# Designing a nanobody against the FAD-binding protein C17H9.12c

The target is the FAD-binding FR-type domain of the uncharacterized *Schizosaccharomyces pombe* protein C17H9.12c.

Target sequence: EIYAPFTVNKITELTSDASLFSLVPQSPSEHLTTLEPIAKVTIRDPSMQVQRPYTPLYLDANELKFFIRKYEEGPVSSYIHSKKEGDTIELRGPFKTTKLD

Starting nanobody, numbered sequentially along its chain: EVQLVESGGRLVRTGGSLRLSCAASGDTSDVMLMGWFRQAPGKEREVVAEILLDLGETWHADFVKGRFTISRDNAKNTVYLQMNSLKPEDTAVYYCAAVELGRDNSLYYHWGQGTQVTVSS

The predicted pose of the binder on its target:
Amino acid sequence: EIYAPFTVNKITELTSDASLFSLVPQSPSEHLTTLEPIAKVTIRDPSMQVQRPYTPLYLDANELKFFIRKYEEGPVSSYIHSKKEGDTIELRGPFKTTKLD
Amino acid sequence: EVQLVESGGRLVRTGGSLRLSCAASGDTSDVMLMGWFRQAPGKEREVVAEILLDLGETWHADFVKGRFTISRDNAKNTVYLQMNSLKPEDTAVYYCAAVELGRDNSLYYHWGQGTQVTVSS
């Protein structure tokens, strides 16, 4: 339950304010399992001491994917959207939620 | 509200082929991805394949790679699963899912009723 560094592997623009972010772990010793849609992770901007939960879409082998809208008033979503491929984002989790439906 | 209707499931022999369809209706403007999941009796539901509706990028689970192909129609309201080289272990209820990105960055899954695929030896 410690923040770990992930590399932004790919960013795919979907709309003017939403993108698909693909993140891979920087630690080679960890293999990610498939997350069902009920899992959440927490992403932080360490410089501003803020964090927010996000739901990953799906893991393939060693990858987390996130659809993220940028909000003008959202410091973490804005932080994520300031990143480029190759940059680092810190994640903690996953945490299960109680229900899908 | 997004509604999904699957079709195409039936009984086929080992080595056969089948094409599943899923039609989406309702307000689909924030649906970013659609996919196929399956659930065999006594097992957990598992993802089979997914497609990004706008860009057409696809993902297939390793256990179906090379045999199943997800695709979409031009209007991006219908997705298909082409299933080739079917095996008895592919027997399951196949569910269509649509993933909606909410304004709060939550993902909302919408599910169809399921369509039964049975592969006989």

All structures and changes in binding here are computed predictions, not laboratory measurements.

## CDR3 and CDR2 near target L57, K40 and L14

Is the binder edit L107Y harmful or helpful? Harmful, according to the prediction, so the starting design stays. In CDR3, L107 rests against target T55, L57 and F67. The tyrosine variant cannot be placed reliably on the target, so its contacts are unknown, though the ring may be too bulky for this spot.

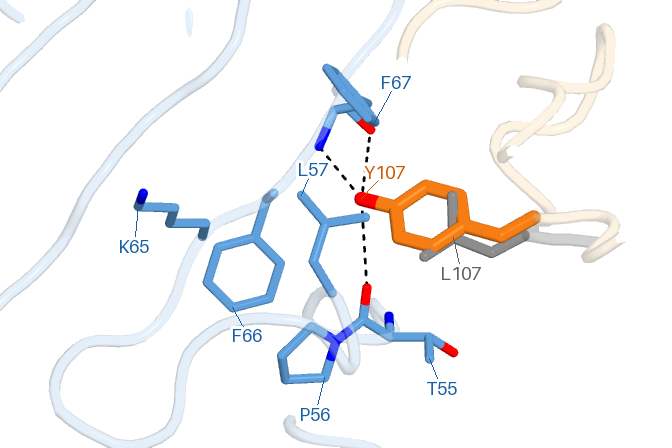
L107Y, with the old side chain in gray, the new one in orange, and target residues including T55, L57 and F67 in blue. Each close-up shows one of several predicted models, with close polar atoms joined by dashes; only those that persist from model to model count as bonds in the text.

Is the variant with D54K and S106D a stronger binder? Yes, it is predicted to be stronger, and both edits are carried forward. In CDR2, D54 only grazes target L14, whereas lysine lays its longer side chain against it. In CDR3, S106 hardly reaches target K40, but aspartate forms a salt bridge with it and a hydrogen bond to target T55. Binder L33 and W59 lose their packing against target L57 and Y58, respectively. Either edit, or both, could account for the gain.

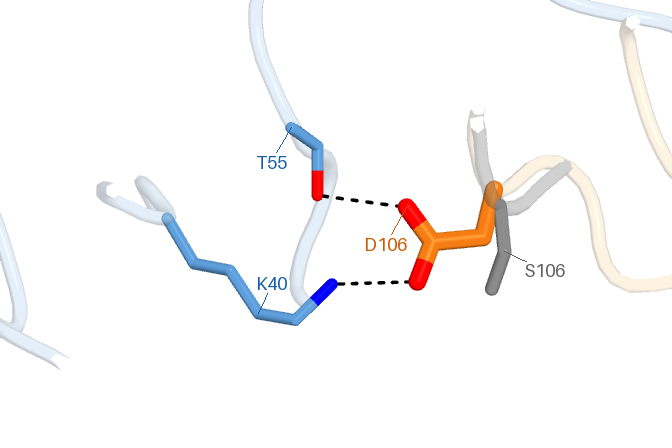
S106D beside target K40 and T55.

Does Y109W compromise binding relative to the best design so far? No, it is a predicted improvement and is kept. Y109 in CDR3 hydrogen-bonds to the backbone of target L57, while tryptophan packs against that leucine instead. A broad hydrophobic face seems to suit this target loop better than a hydroxyl does.

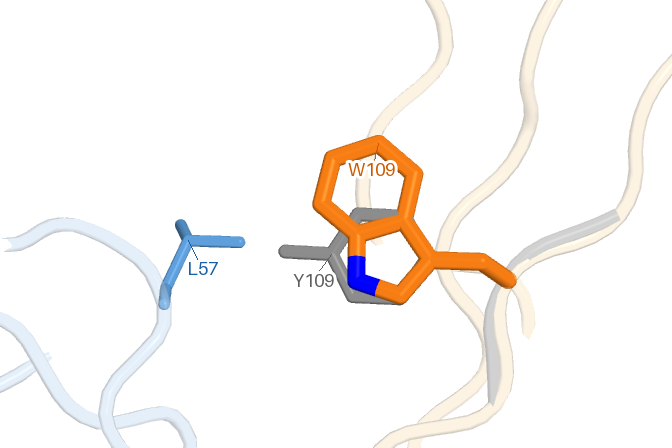
Y109W beside target L57.

## The surface around target F67

Should you expect M32L to boost binding? No, expect a decline. Both methionine and leucine at this CDR1 position touch target L14 and F67, and the variant even adds packing of binder L52 on target L14 and binder W109 on target P37. The contacts do not explain the result.

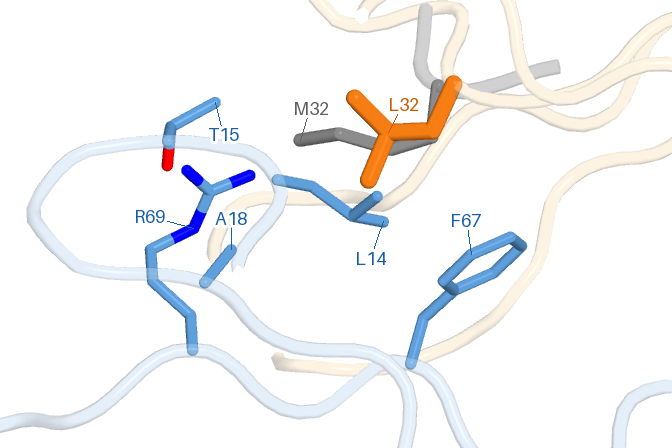
M32L with target L14, F67 and their neighbors.

Is L101W harmful or helpful? Very harmful, in the prediction. L101 in CDR3 lies along the target strand of F67, I68 and R69, and its backbone hydrogen-bonds to R69. Tryptophan keeps the packing and reaches target A18, but bonds to the backbone of F67 instead. Binder D30 loses its salt bridge to target R69, and binder K54 leaves target L14 and T15, suggesting that the large ring disturbs the other loops.

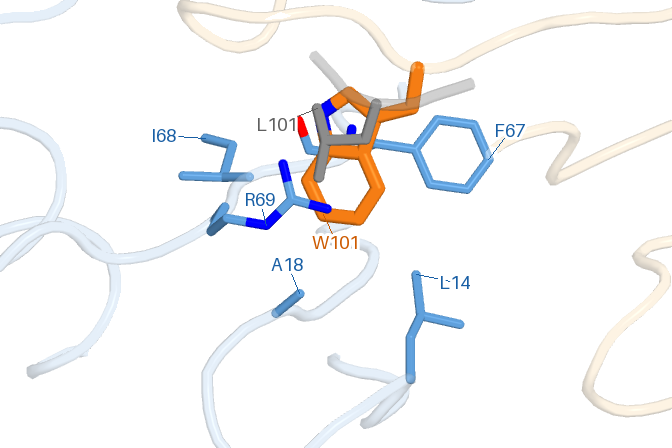
L101W with target L14, A18, F67, I68 and R69.

Is the L107F variant a stronger binder? No, it is predicted to be far weaker. Leucine sits against target L57 and F67, while the phenylalanine variant has no dependable modelled position on the target. Tyrosine also fares poorly here, so the likely problem is the aromatic ring they share.

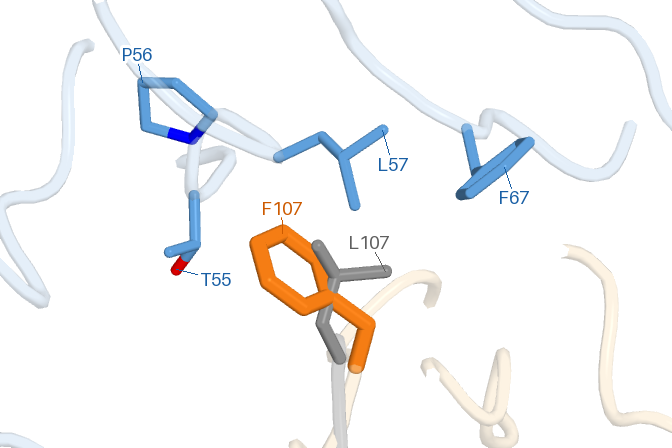
L107F with target T55, P56, L57 and F67.

## Contacts with target Y54, L57 and L20

Do N105S and D106T together compromise binding? Yes, predicted binding falls below that of the best design so far. N105 in CDR3 nestles against target Y54, I68 and R69 and hydrogen-bonds to the R69 backbone. The shorter serine keeps that bond but packs only against Y54. Uncharged threonine gives up the links from binder D106 to target K40 and T55. Other CDR3 contacts rearrange too, and neither edit can be blamed alone.

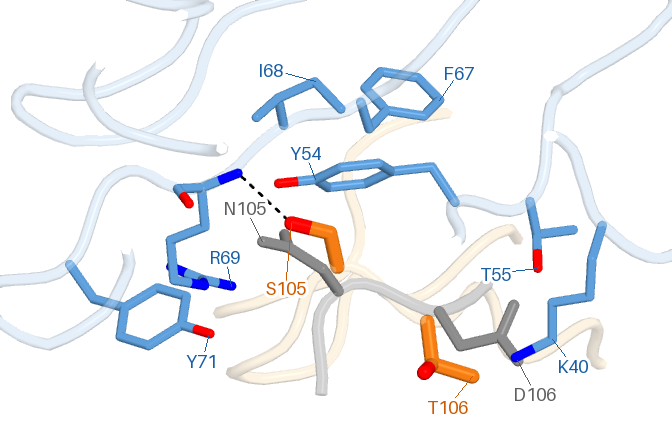
N105S and D106T with target residues including K40, Y54, T55 and R69.

Should you expect L52I with V99P to boost binding? No, expect a steep decline. L52 in CDR2 packs against target L20 and F67, whereas isoleucine, which branches nearer the backbone, merely brushes target L14 and L20. V99 in CDR3 touches target L57 and F67, and proline retains only L57. Both edits thus withdraw hydrophobic contact from target F67, a plausible cause, though the salt bridge from binder D30 to target R69 also disappears.

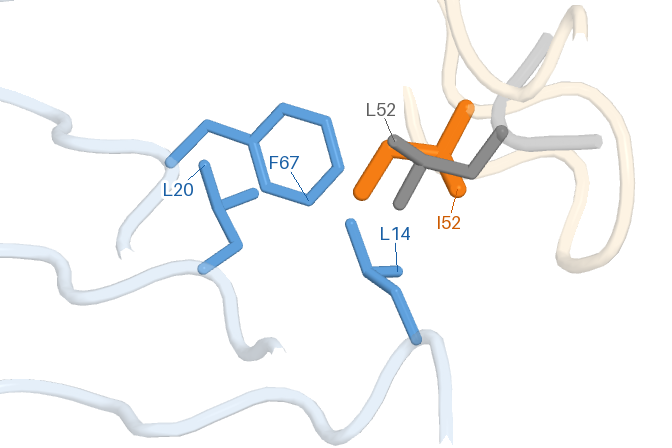
L52I with target L14, L20 and F67.

Is N105W harmful or helpful? The prediction is that it does considerable harm. Tryptophan lies against target R52 and Y54, abandoning asparagine's packing on target I68 and R69 and its hydrogen bond to the R69 backbone. Binder K54 and V99 lose contacts as well. The ring appears too large for the place asparagine occupies.

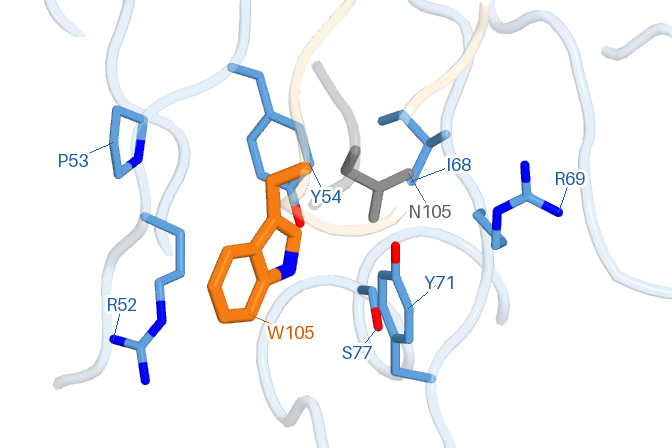
N105W with target residues including R52, Y54, I68 and R69.

Is the V99A variant a stronger binder? No, it is modelled as a weaker one. Valine spans target L57 and F67, but alanine makes no consistent contact, probably because a lone methyl group cannot reach this hydrophobic patch. Binder M32 also parts from target L14, and binder K54 from target T15.

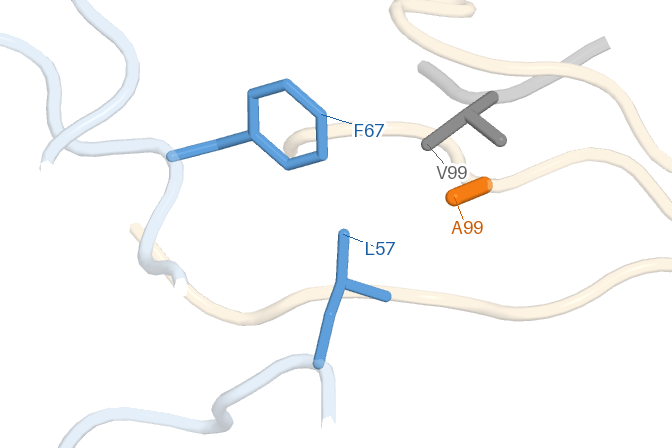
V99A beside target L57 and F67.

Does N105Y compromise binding relative to the best design so far? Yes, the predicted loss is large. Tyrosine packs against target R69 and Y71, without asparagine's hydrogen bond or its contacts with target Y54 and I68. The nanobody shifts on the target, and binder M32, L52 and K54 each lose packing. As with tryptophan, excess bulk is a reasonable explanation.

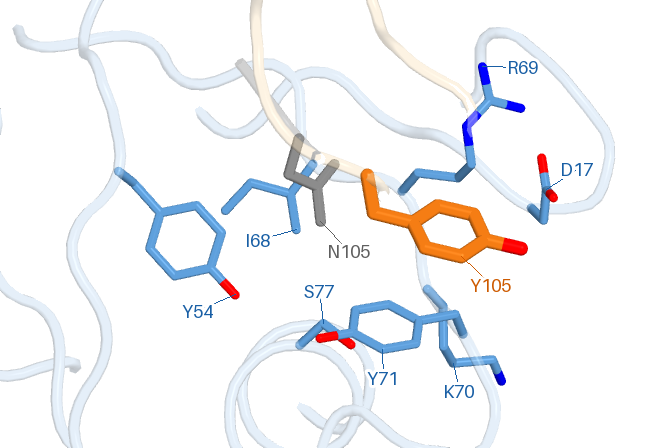
N105Y with target residues including Y54, I68, R69 and Y71.

## The target loops carrying L14 and Y58

Should you expect K54P with L107G to boost binding? No, expect a sharp drop. Lysine packs against target L14 and T15, while proline only skims L14. Glycine makes a backbone hydrogen bond to target T55 but has no side chain to replace leucine against target L57 and F67. Lost packing or altered loop flexibility at either position could be responsible.

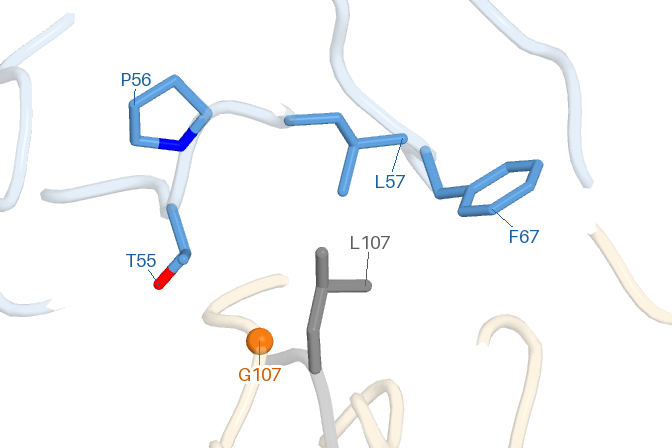
L107G with target T55, P56, L57 and F67.

Is L55I harmful or helpful? Helpful, by the prediction, and it joins the best design so far. Both side chains at this CDR2 position rest on target L14, but with isoleucine, binder L52 reaches L14 too. The altered branching may settle the loop more snugly around that hydrophobic residue.

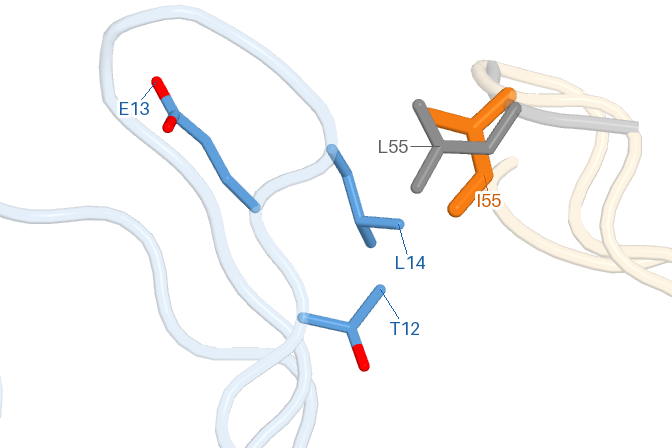
L55I with target T12, E13 and L14.

Is the W109M variant a stronger binder? No, its computed binding is weaker. Tryptophan now covers target L57 and Y58. Methionine loses that packing and makes a backbone-to-backbone hydrogen bond with target D101, which apparently does not make up for the missing ring.

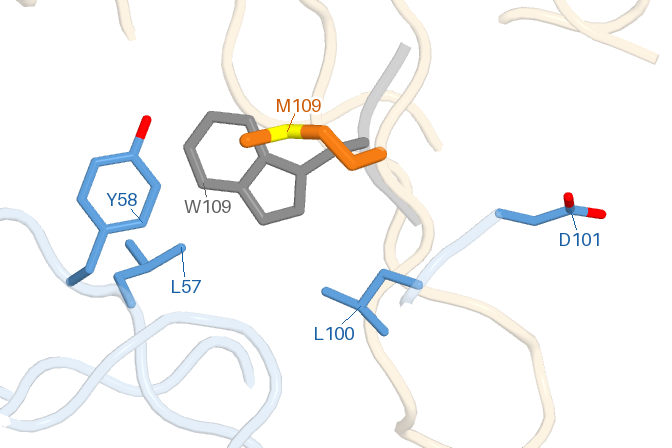
W109M with target L57, Y58, L100 and D101.

## CDR3 along target R69 and L57

Do L101V and N105E together compromise binding? Yes, severely, in the prediction. Valine keeps leucine's contact with target F67 and the backbone bond to target R69, but no longer packs against I68 or R69. Glutamate, longer than asparagine and charged, lies against target R52, Y54 and Y71 without bonding to the R69 backbone. Both edits seem to loosen the hold on the same strand, and their effects cannot be separated.

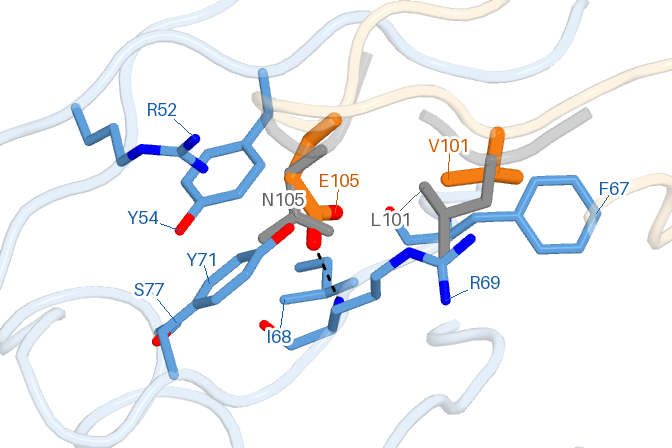
L101V and N105E with target residues including R52, Y54, F67, I68 and R69.

Should you expect W109Y to boost binding? No, expect a decline. The restored tyrosine scarcely meets target L57, whereas tryptophan packs against both L57 and Y58. This agrees with the earlier trial of the opposite edit and suggests that the larger ring supplies useful hydrophobic surface.

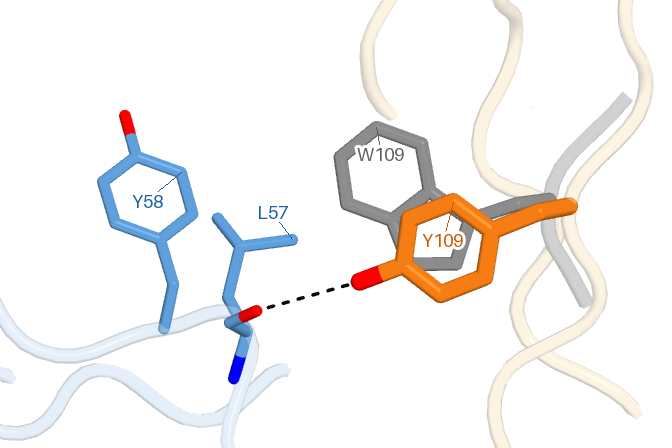
W109Y beside target L57 and Y58.

Is L107P harmful or helpful? Neither, apparently: predicted binding is about the same, and leucine stays. Proline keeps the contact with target L57 and trades target F67 for T55. Binder L101 loses its packing on target I68 and its backbone bond to target R69, with no clear net cost. Position 107 seems to tolerate a compact nonpolar ring better than an aromatic one.

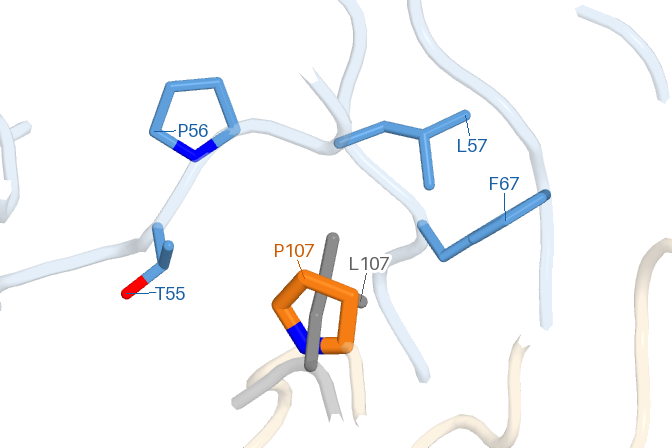
L107P with target T55, P56, L57 and F67.

Is the L101F variant a stronger binder? No, it is predicted to be much weaker. Phenylalanine adds target A18 to leucine's contacts with target F67, I68 and R69, but loses the backbone bond to R69. Binder R103 also loses its backbone bond to target Y71. Since L107P sheds the same R69 bond without a clear penalty, that loss is probably not the whole explanation. Together with L101W, the result suggests that aromatic bulk fits poorly here.

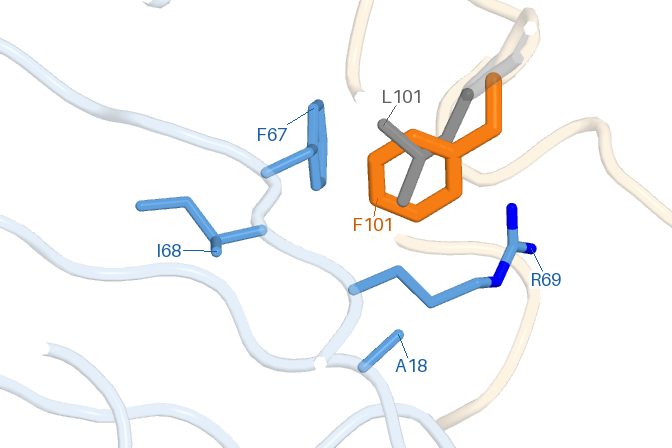
L101F with target A18, F67, I68 and R69.

## The whole interface

The best design overall carries D54K, L55I, S106D and Y109W, and is predicted to bind far better than the starting nanobody, with a confidently modelled interface.

Final sequence: EVQLVESGGRLVRTGGSLRLSCAASGDTSDVMLMGWFRQAPGKEREVVAEILLKIGETWHADFVKGRFTISRDNAKNTVYLQMNSLKPEDTAVYYCAAVELGRDNDLYWHWGQGTQVTVSS

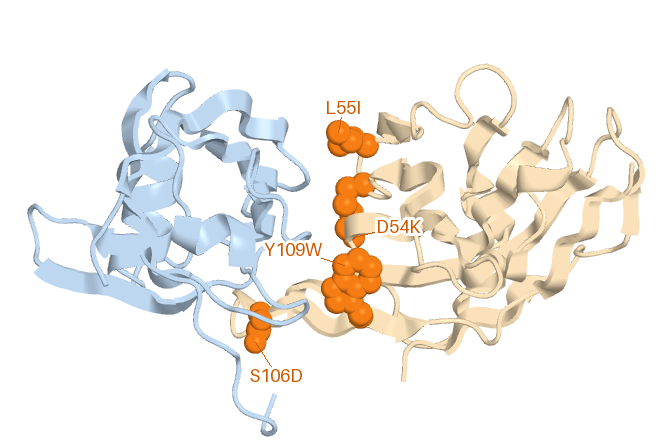
The final complex, with the target in pale blue, the binder in pale orange, and side chains that differ from the start as orange spheres.

The predictions favor moderately sized nonpolar side chains around target L57 and F67: binder M32, L52, V99, L101 and L107, with proline tolerated at 107. They prefer a large tryptophan at binder position 109, against target L57 and Y58, and isoleucine at 55, against target L14.

Among polar residues, they favor asparagine at binder position 105, where it both packs and bonds to the backbone of target R69. Binder K54 and D106 are favored as a pair, the lysine lying on target L14 and T15 and the aspartate engaging target K40 and T55. Binder D30 and E57 form salt bridges with target R69 and K10, respectively, although no trial edits them.

The predictions argue against aromatic rings at binder positions 101, 105 and 107, leucine at 32, and smaller side chains at 99 or 109. What they favor is a side chain matched in size and shape to its site, even when a larger one would touch more of the target.